The target is a transposase from Tenacibaculum maritimum, possibly a single domain of it: MTAKKYDNDFKVMLVELLKSGIKAKSLSEEYGVNDGVIRRWKREYEAKSGDFSKKRELSVEAQE

The starting binder is a nanobody, numbered sequentially along its chain: EVQLVESGGGVVQPGGSLRLSCAASGFISSIIGVYWYRQAAGIERELIASILSKGSTHYVDSVKGRFTISRDNSENTMYLQMNSLRAEDTGLYYCASLVRYIDSGVHIQSLYWGQGTLVTVSS

Structure prediction before any mutation:
């Protein structure tokens, strides 16, 4: 089992890449983040107008 | 630790060109991606160009065909060639690097930022 942490700037970057037309599966292969997680981050980003600041500076995602 | 220093900004007329540089130092073997952002006055920083791990490049629509991102791994330097500049390209340009490492068994992916270089496009 491998614990992973992503900072908010990284999450925003992935959402921006997804919005630019790169498919979530391609980003998943590139960055090692589950494509469902990337889609969740996009929803969170749009719901908060791009502000992840209410969450911890880094978040832990367990992906095995 | 990774440190990034941007240079090459300046004042240029519409239609002109600039080449921005971003020199990386420190823990550079941990860098897995390189990116350019820009920030106009009163606007949040936006991603405008990226190089992915296999060398493919991606751009936002507003800069496609005008800007080219590249890097020289032998000198640990990333570039942004900006052609056909417009007034709306005015802003502070940042380079960023994605760093991946393991700390106490935790895999971390984090962005590191330069301080920015100013580009002003005015007649």
């Amino acid at each position: 089992m491998t614990a992973k942490k992503y900072d908010n700037d990284f999450k925003v970057m992935l959402v921006e890449l997804l919005k630019s037309g790169i498919k979530a599966k391609s980003l998943s292969e590139e960055y090692g983040v589950n494509d469902g997680v990337i889609r969740r981050w996009k929803r969170e980003y749009e719901a908060k107008s791009g502000d992840f600041s209410k969450k911890r500076e880094l978040s832990v995602e367990a992906q095995e | 630790e990774v440190q990034l220093v941007e240079s090459g900004g300046g004042v240029v007329q519409p239609g002109g060109s600039l080449r921005l540089s971003c020199a990386a130092s420190g823990f550079i073997s941990s860098i897995i991606g390189v990116y350019w952002y820009r920030q106009a006055a009163g606007i949040e920083r936006e991603l405008i160009a990226s190089i992915l791990s296999k060398g493919s490049t991606h751009y936002v629509d507003s800069v496609k065909g005008r800007f080219t991102i590249s890097r020289d791994n032998s000198e640990n330097t990333m570039y942004l060639q900006m052609n056909s500049l417009r007034a709306e390209d005015t802003g502070l340009y940042y380079c960023a690097s994605l760093v991946r490492y393991i700390d106490s068994g935790v895999h971390i992916q984090s962005l590191y930022w330069g301080q920015g270089t100013l580009v002003t496009v005015s007649s």

All structures and binding outcomes here are computed predictions, not measurements.

What happens to predicted binding if H107->W is introduced? It stays put. In the binder's CDR3, both residues make backbone hydrogen bonds with target A3 and K5, while packing shifts from target T2 to K4. Those bonds use no side-chain atoms, which may explain why the larger ring is tolerated. The starting design remains the running best.

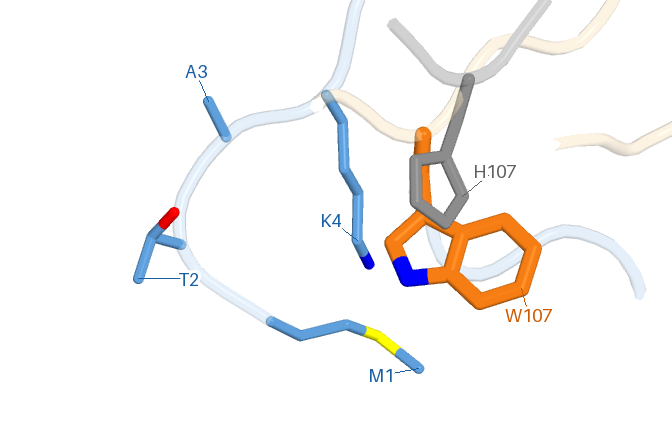
H107->W, with the old side chain in gray, the new one in orange, and target M1, T2, A3 and K4 in blue. In every panel, a dashed line is a polar contact in that particular model; some don't hold up in repeat predictions, and the text doesn't count them.

Is the H107->E variant predicted to bind worse than the running best? No, better. Glutamate keeps the backbone bonds to target A3 and K5, and trades histidine's contact with T2 for packing and a salt bridge with K4. Since tryptophan also touches K4 without benefit, the negative charge is the likely advantage. Elsewhere, binder K54 gains a backbone hydrogen bond to target E30, and binder V106 leaves target A3. The edit is carried forward.

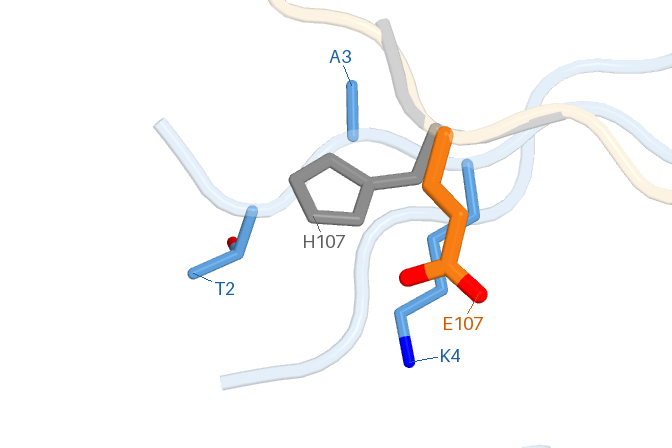
H107->E beside target T2, A3 and K4.

What is the expected affinity change for H58->F? A decrease. This CDR2 histidine rests against target I22, whereas phenylalanine also reaches L17 and S20. Binder V106 regains target A3, but binder K54 loses its backbone bond to target E30. The larger, less polar ring may win its extra contact by nudging CDR2 out of place.

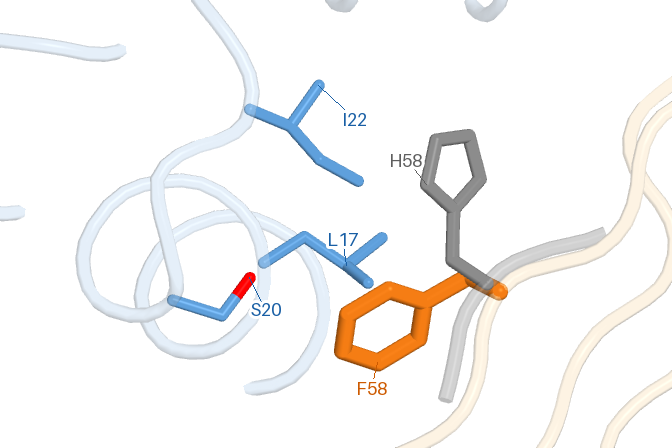
H58->F with target L17, S20 and I22.

If you try R100->H, what outcome for binding would you anticipate? The prediction is a decline. The CDR3 arginine only brushes target E30 and Y31 in the running best, and histidine makes no lasting contact at all. A long, positive side chain near acidic E30 may contribute more than its light touch suggests.

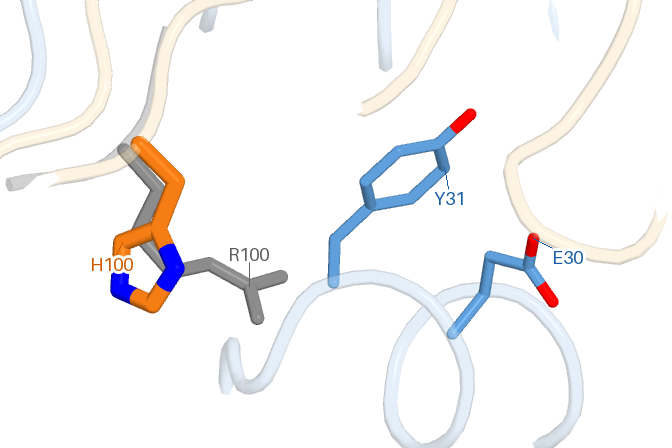
R100->H near target E30 and Y31.

With V106->Y in place, what happens to modelled binding? It holds steady. Valine in CDR3 lies against target K4 and K5, while tyrosine lies against A3, K5 and V60. One set of packing partners seems to substitute for another, and the running best keeps valine.

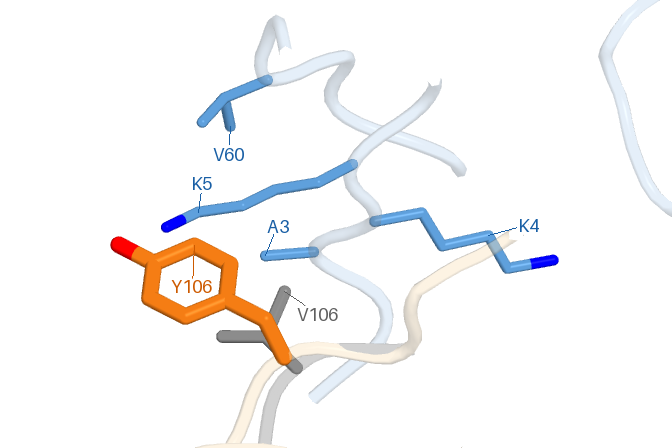
V106->Y among target A3, K4, K5 and V60.

Is K54->R expected to bind worse than the running best? No, they are comparable. Arginine preserves the backbone hydrogen bond from CDR2 to target E30 and forms a salt bridge where lysine simply touches that residue. Binder V106 also picks up target A3. Lysine already supplies a positive charge here, so there may be little to gain, and it stays.

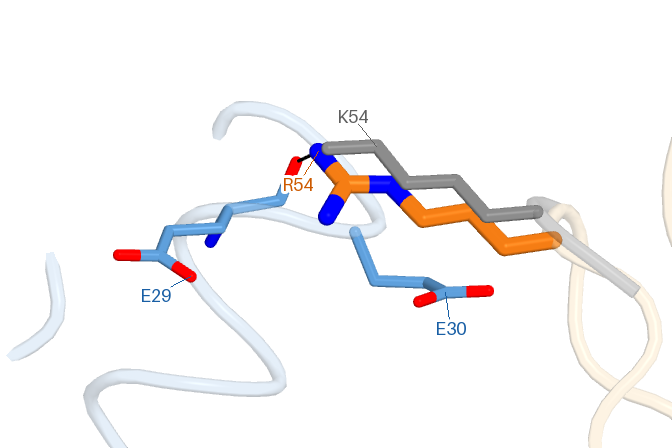
K54->R beside target E29 and E30.

What affinity change is predicted for Q109->D? A decrease. This CDR3 glutamine pairs its backbone with target K5 and D7, sits against Y6 and F10, and hydrogen bonds to the backbone of Y31. Aspartate, shorter and unable to donate that last bond, loses it while keeping the rest. A new salt bridge to target K4 and a bond from binder R100 to the target Y31 backbone apparently do not compensate.

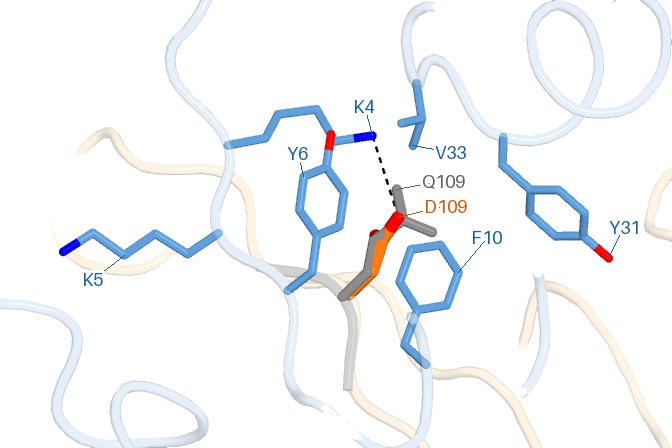
Q109->D with target K4, Y6, F10 and Y31.

What would you anticipate from a trial of L52->I? Essentially no change in predicted binding. In CDR2, isoleucine adds target Y31 to leucine's contact with E30, and binder H58 gains a hydrogen bond to target S20. However, binder S53 and K54 lose their hydrogen bonds to target E30. The gains and losses seem to cancel, and leucine is retained.

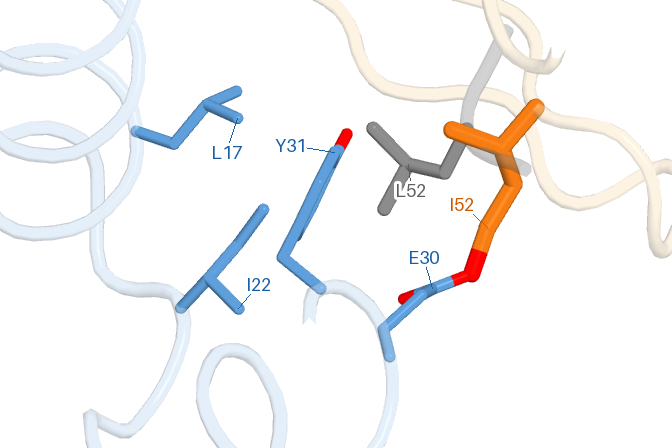
L52->I near target L17, I22, E30 and Y31.

Suppose S50->K is introduced: what happens to predicted binding? It decreases. The CDR2 serine just grazes target L17, and with lysine the binder cannot be placed reliably on the target, so there are no new contacts to interpret. A long, charged side chain may fit poorly beside that hydrophobic residue.

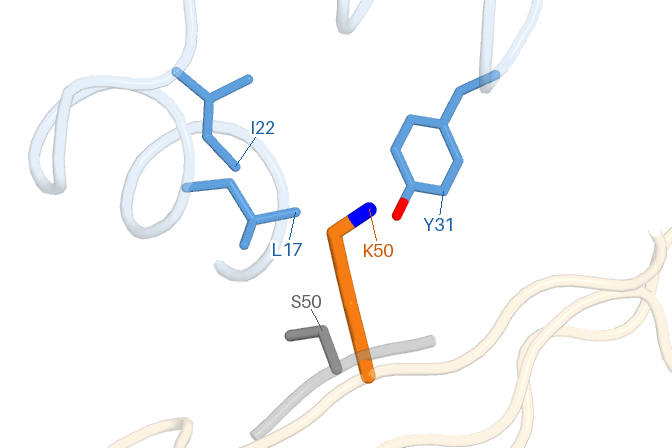
S50->K with target L17, I22 and Y31.

Does V106->Q bind worse than the running best in the prediction? Yes, worse. Glutamine keeps this CDR3 position's contact with target K5 but gives up K4. Tyrosine also loses K4, yet finds other partners, which suggests that the position needs enough nonpolar packing along this stretch of the target.

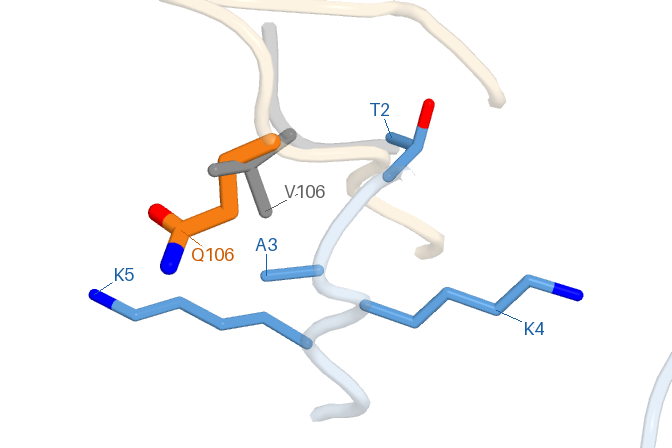
V106->Q alongside target T2, A3, K4 and K5.

What is the expected affinity change for Q109->M? None to speak of. Methionine retains CDR3's backbone pairing and its contacts with target Y6 and F10, and replaces the hydrogen bond to Y31 with packing against it. Binder V106 also gains target A3. Set beside aspartate, this suggests that reaching Y31 matters more than the kind of contact made. Glutamine stays in the running best.

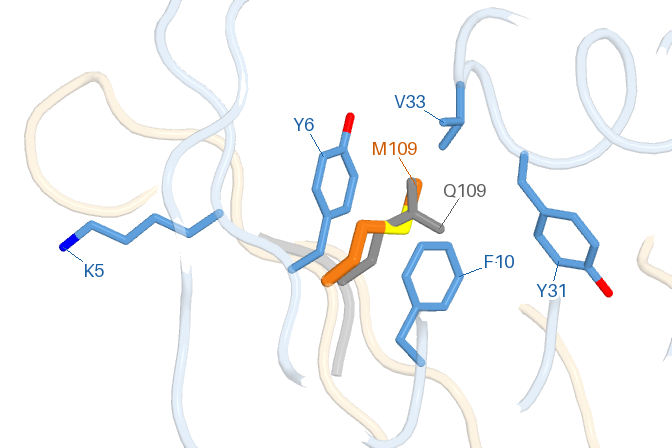
Q109->M among target K5, Y6, F10 and Y31.

If you try S110->K, how would you expect binding to respond? It is predicted to stay much the same. The CDR3 serine hydrogen bonds to target D7, whereas lysine leans against it with no salt bridge, and binder V106 adds target A3. The serine's bond appears replaceable, but the edit is not carried forward.

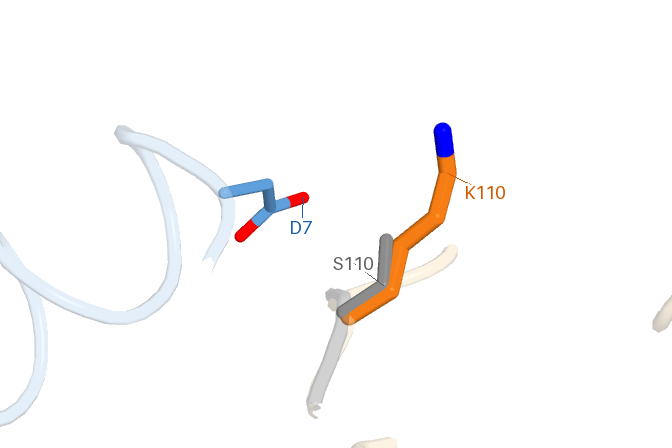
S110->K beside target D7.

What happens to computed binding with R100->Q? It decreases. Arginine's glancing contacts from CDR3 to target E30 and Y31 give way to nothing persistent. Glutamine and histidine are both polar and both fall short, supporting the inference that arginine's reach, its charge or both are useful here.

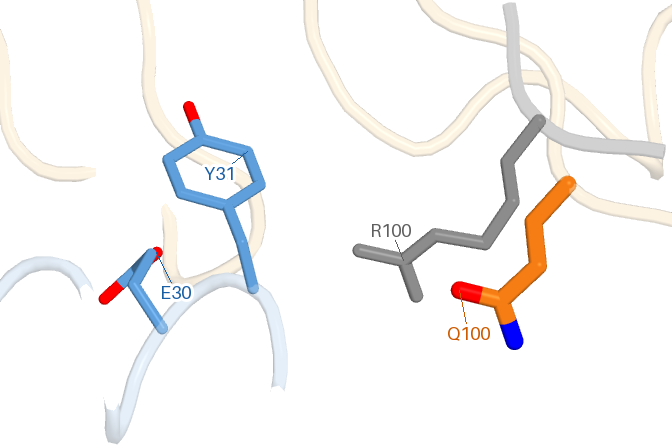
R100->Q with target E30 and Y31.

Is the Q109->I variant a weaker predicted binder than the running best? Yes, it is. Isoleucine maintains the backbone bonds to target K5 and D7 and still meets Y6 and F10, but has no contact with Y31. Hydrophobic character alone therefore seems insufficient at this CDR3 position, where the longer, unbranched methionine is tolerated.

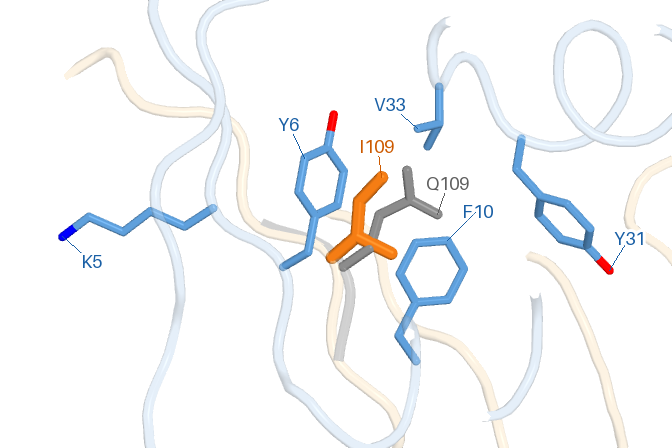
Q109->I near target K5, Y6, F10 and Y31.

What change in affinity is expected from Y35->V? A decrease. Both residues touch target M13 from CDR1, but valine has no hydroxyl to continue tyrosine's hydrogen bond with target Y31. Binder K54 also loses its backbone bond to target E30. These losses appear to outweigh a new hydrogen bond from binder Y37 to target E16 and added packing of binder S110 against target D7.

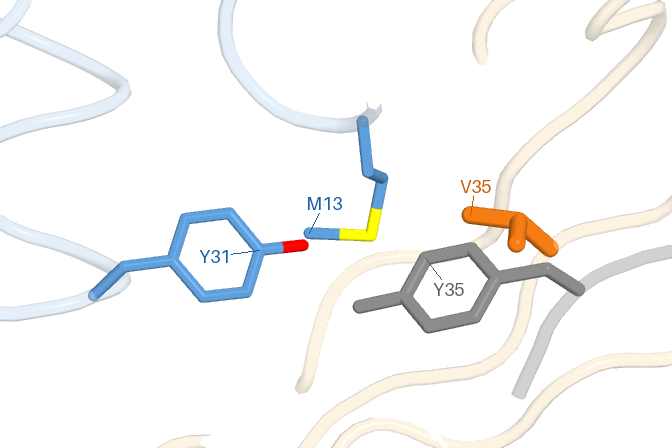
Y35->V beside target M13 and Y31.

What outcome would you anticipate for Q109->V? A decline in predicted binding. Valine still contacts target Y6 and F10 and pairs with the K5 backbone, but loses glutamine's bonds to both Y31 and D7. Like aspartate and isoleucine, it is probably too short to span the gap from CDR3 to target Y31.

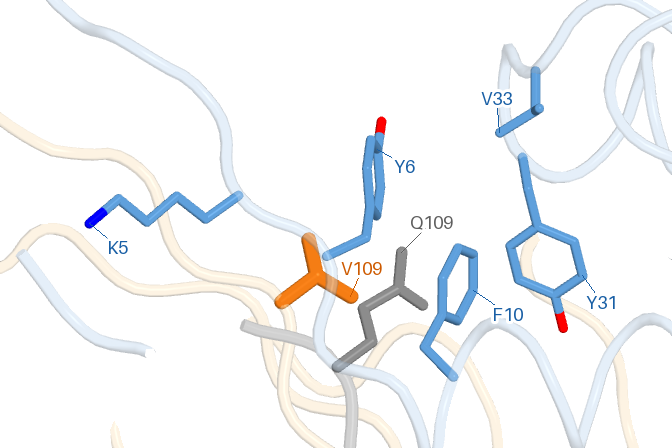
Q109->V with target K5, Y6, F10 and Y31.

If S53->P is introduced, what happens to predicted binding? It increases. Serine hydrogen bonds to target E30 through both backbone and side chain, and proline gives up those bonds to nestle against E30 and Y31. Its ring may suit the neighboring aromatic surface, stiffen CDR2 in a useful shape, or both. The edit joins H107->E in the running best.

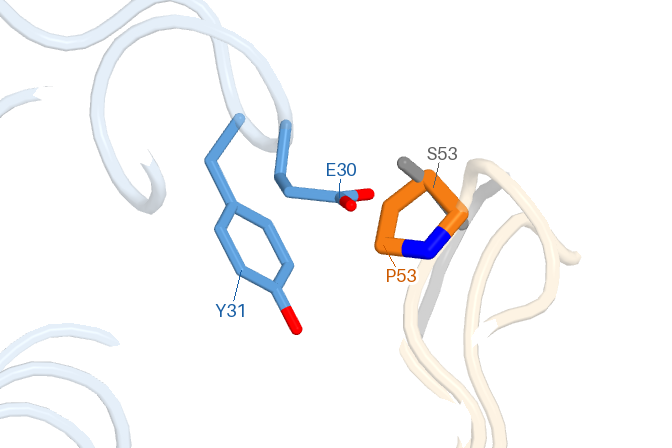
S53->P next to target E30 and Y31.

Is L98->A predicted to bind worse than this running best? No, better. Leucine in CDR3 contacts target F10 and Y31, while alanine keeps only F10. Around it, binder I32 now meets target Y31, binder R100 hydrogen bonds to that residue's backbone, and binder Y37 bonds to target E16. Removing bulk plausibly lets the surrounding surfaces settle closer together. The edit is carried forward.

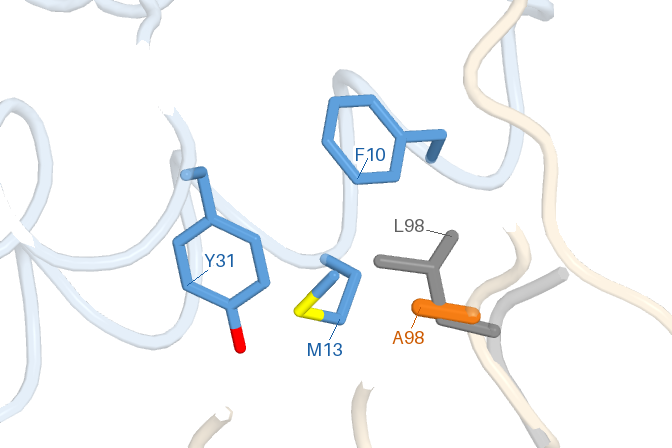
L98->A among target F10, M13 and Y31.

What is the expected affinity change for H58->V? Next to none. Valine rests against target I22 just as the CDR2 histidine does. Given phenylalanine's poorer showing, a modest side chain touching I22 seems to be enough. Histidine is retained.

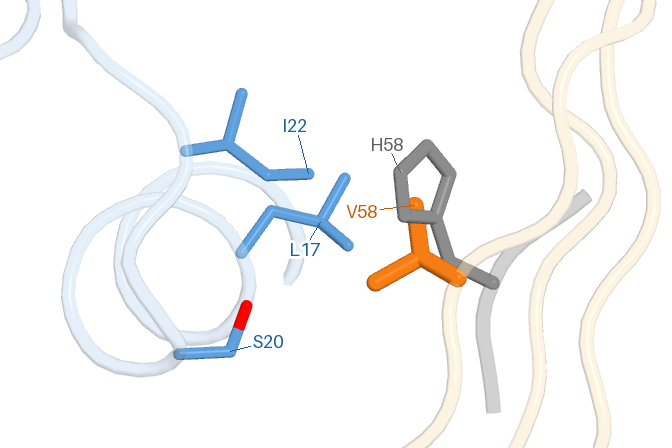
H58->V near target L17, S20 and I22.

The best design overall combines H107->E, S53->P and L98->A. It is predicted to bind far better than the start, with a confidently modelled interface, and has this sequence: EVQLVESGGGVVQPGGSLRLSCAASGFISSIIGVYWYRQAAGIERELIASILPKGSTHYVDSVKGRFTISRDNSENTMYLQMNSLRAEDTGLYYCASAVRYIDSGVEIQSLYWGQGTLVTVSS

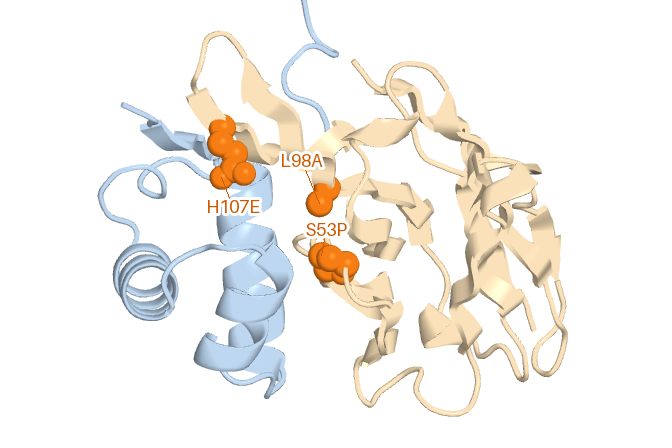
The whole final complex, with the target in pale blue, the binder in pale orange, and the side chains changed from the start as orange spheres.

For this target, the predictions favor a CDR3 whose backbone pairs with target A3, K5 and D7 through binder positions 107 and 109. Along that stretch they prefer glutamate at 107 to meet target K4, a good packing residue such as valine or tyrosine at 106, and glutamine or methionine at 109, long enough to reach target Y31.

Around target E30 and Y31, they favor a binder with tyrosine at 35 for its hydrogen bond, proline at 53, a long, positive arginine at 100, and a small alanine at 98. Binder L47 against target E16 and L17, and binder L111 and W113 around target D9, also support the modelled interface, though no trial varies them. Binder positions 52, 54, 58 and 110 allow some latitude.

The predictions disfavor lysine at binder position 50, phenylalanine at 58, glutamine at 106, and shorter side chains at 35, 100 or 109. Extra contact at the edited residue is no guarantee of better predicted binding, so judge each side chain also by what its neighbors gain or lose.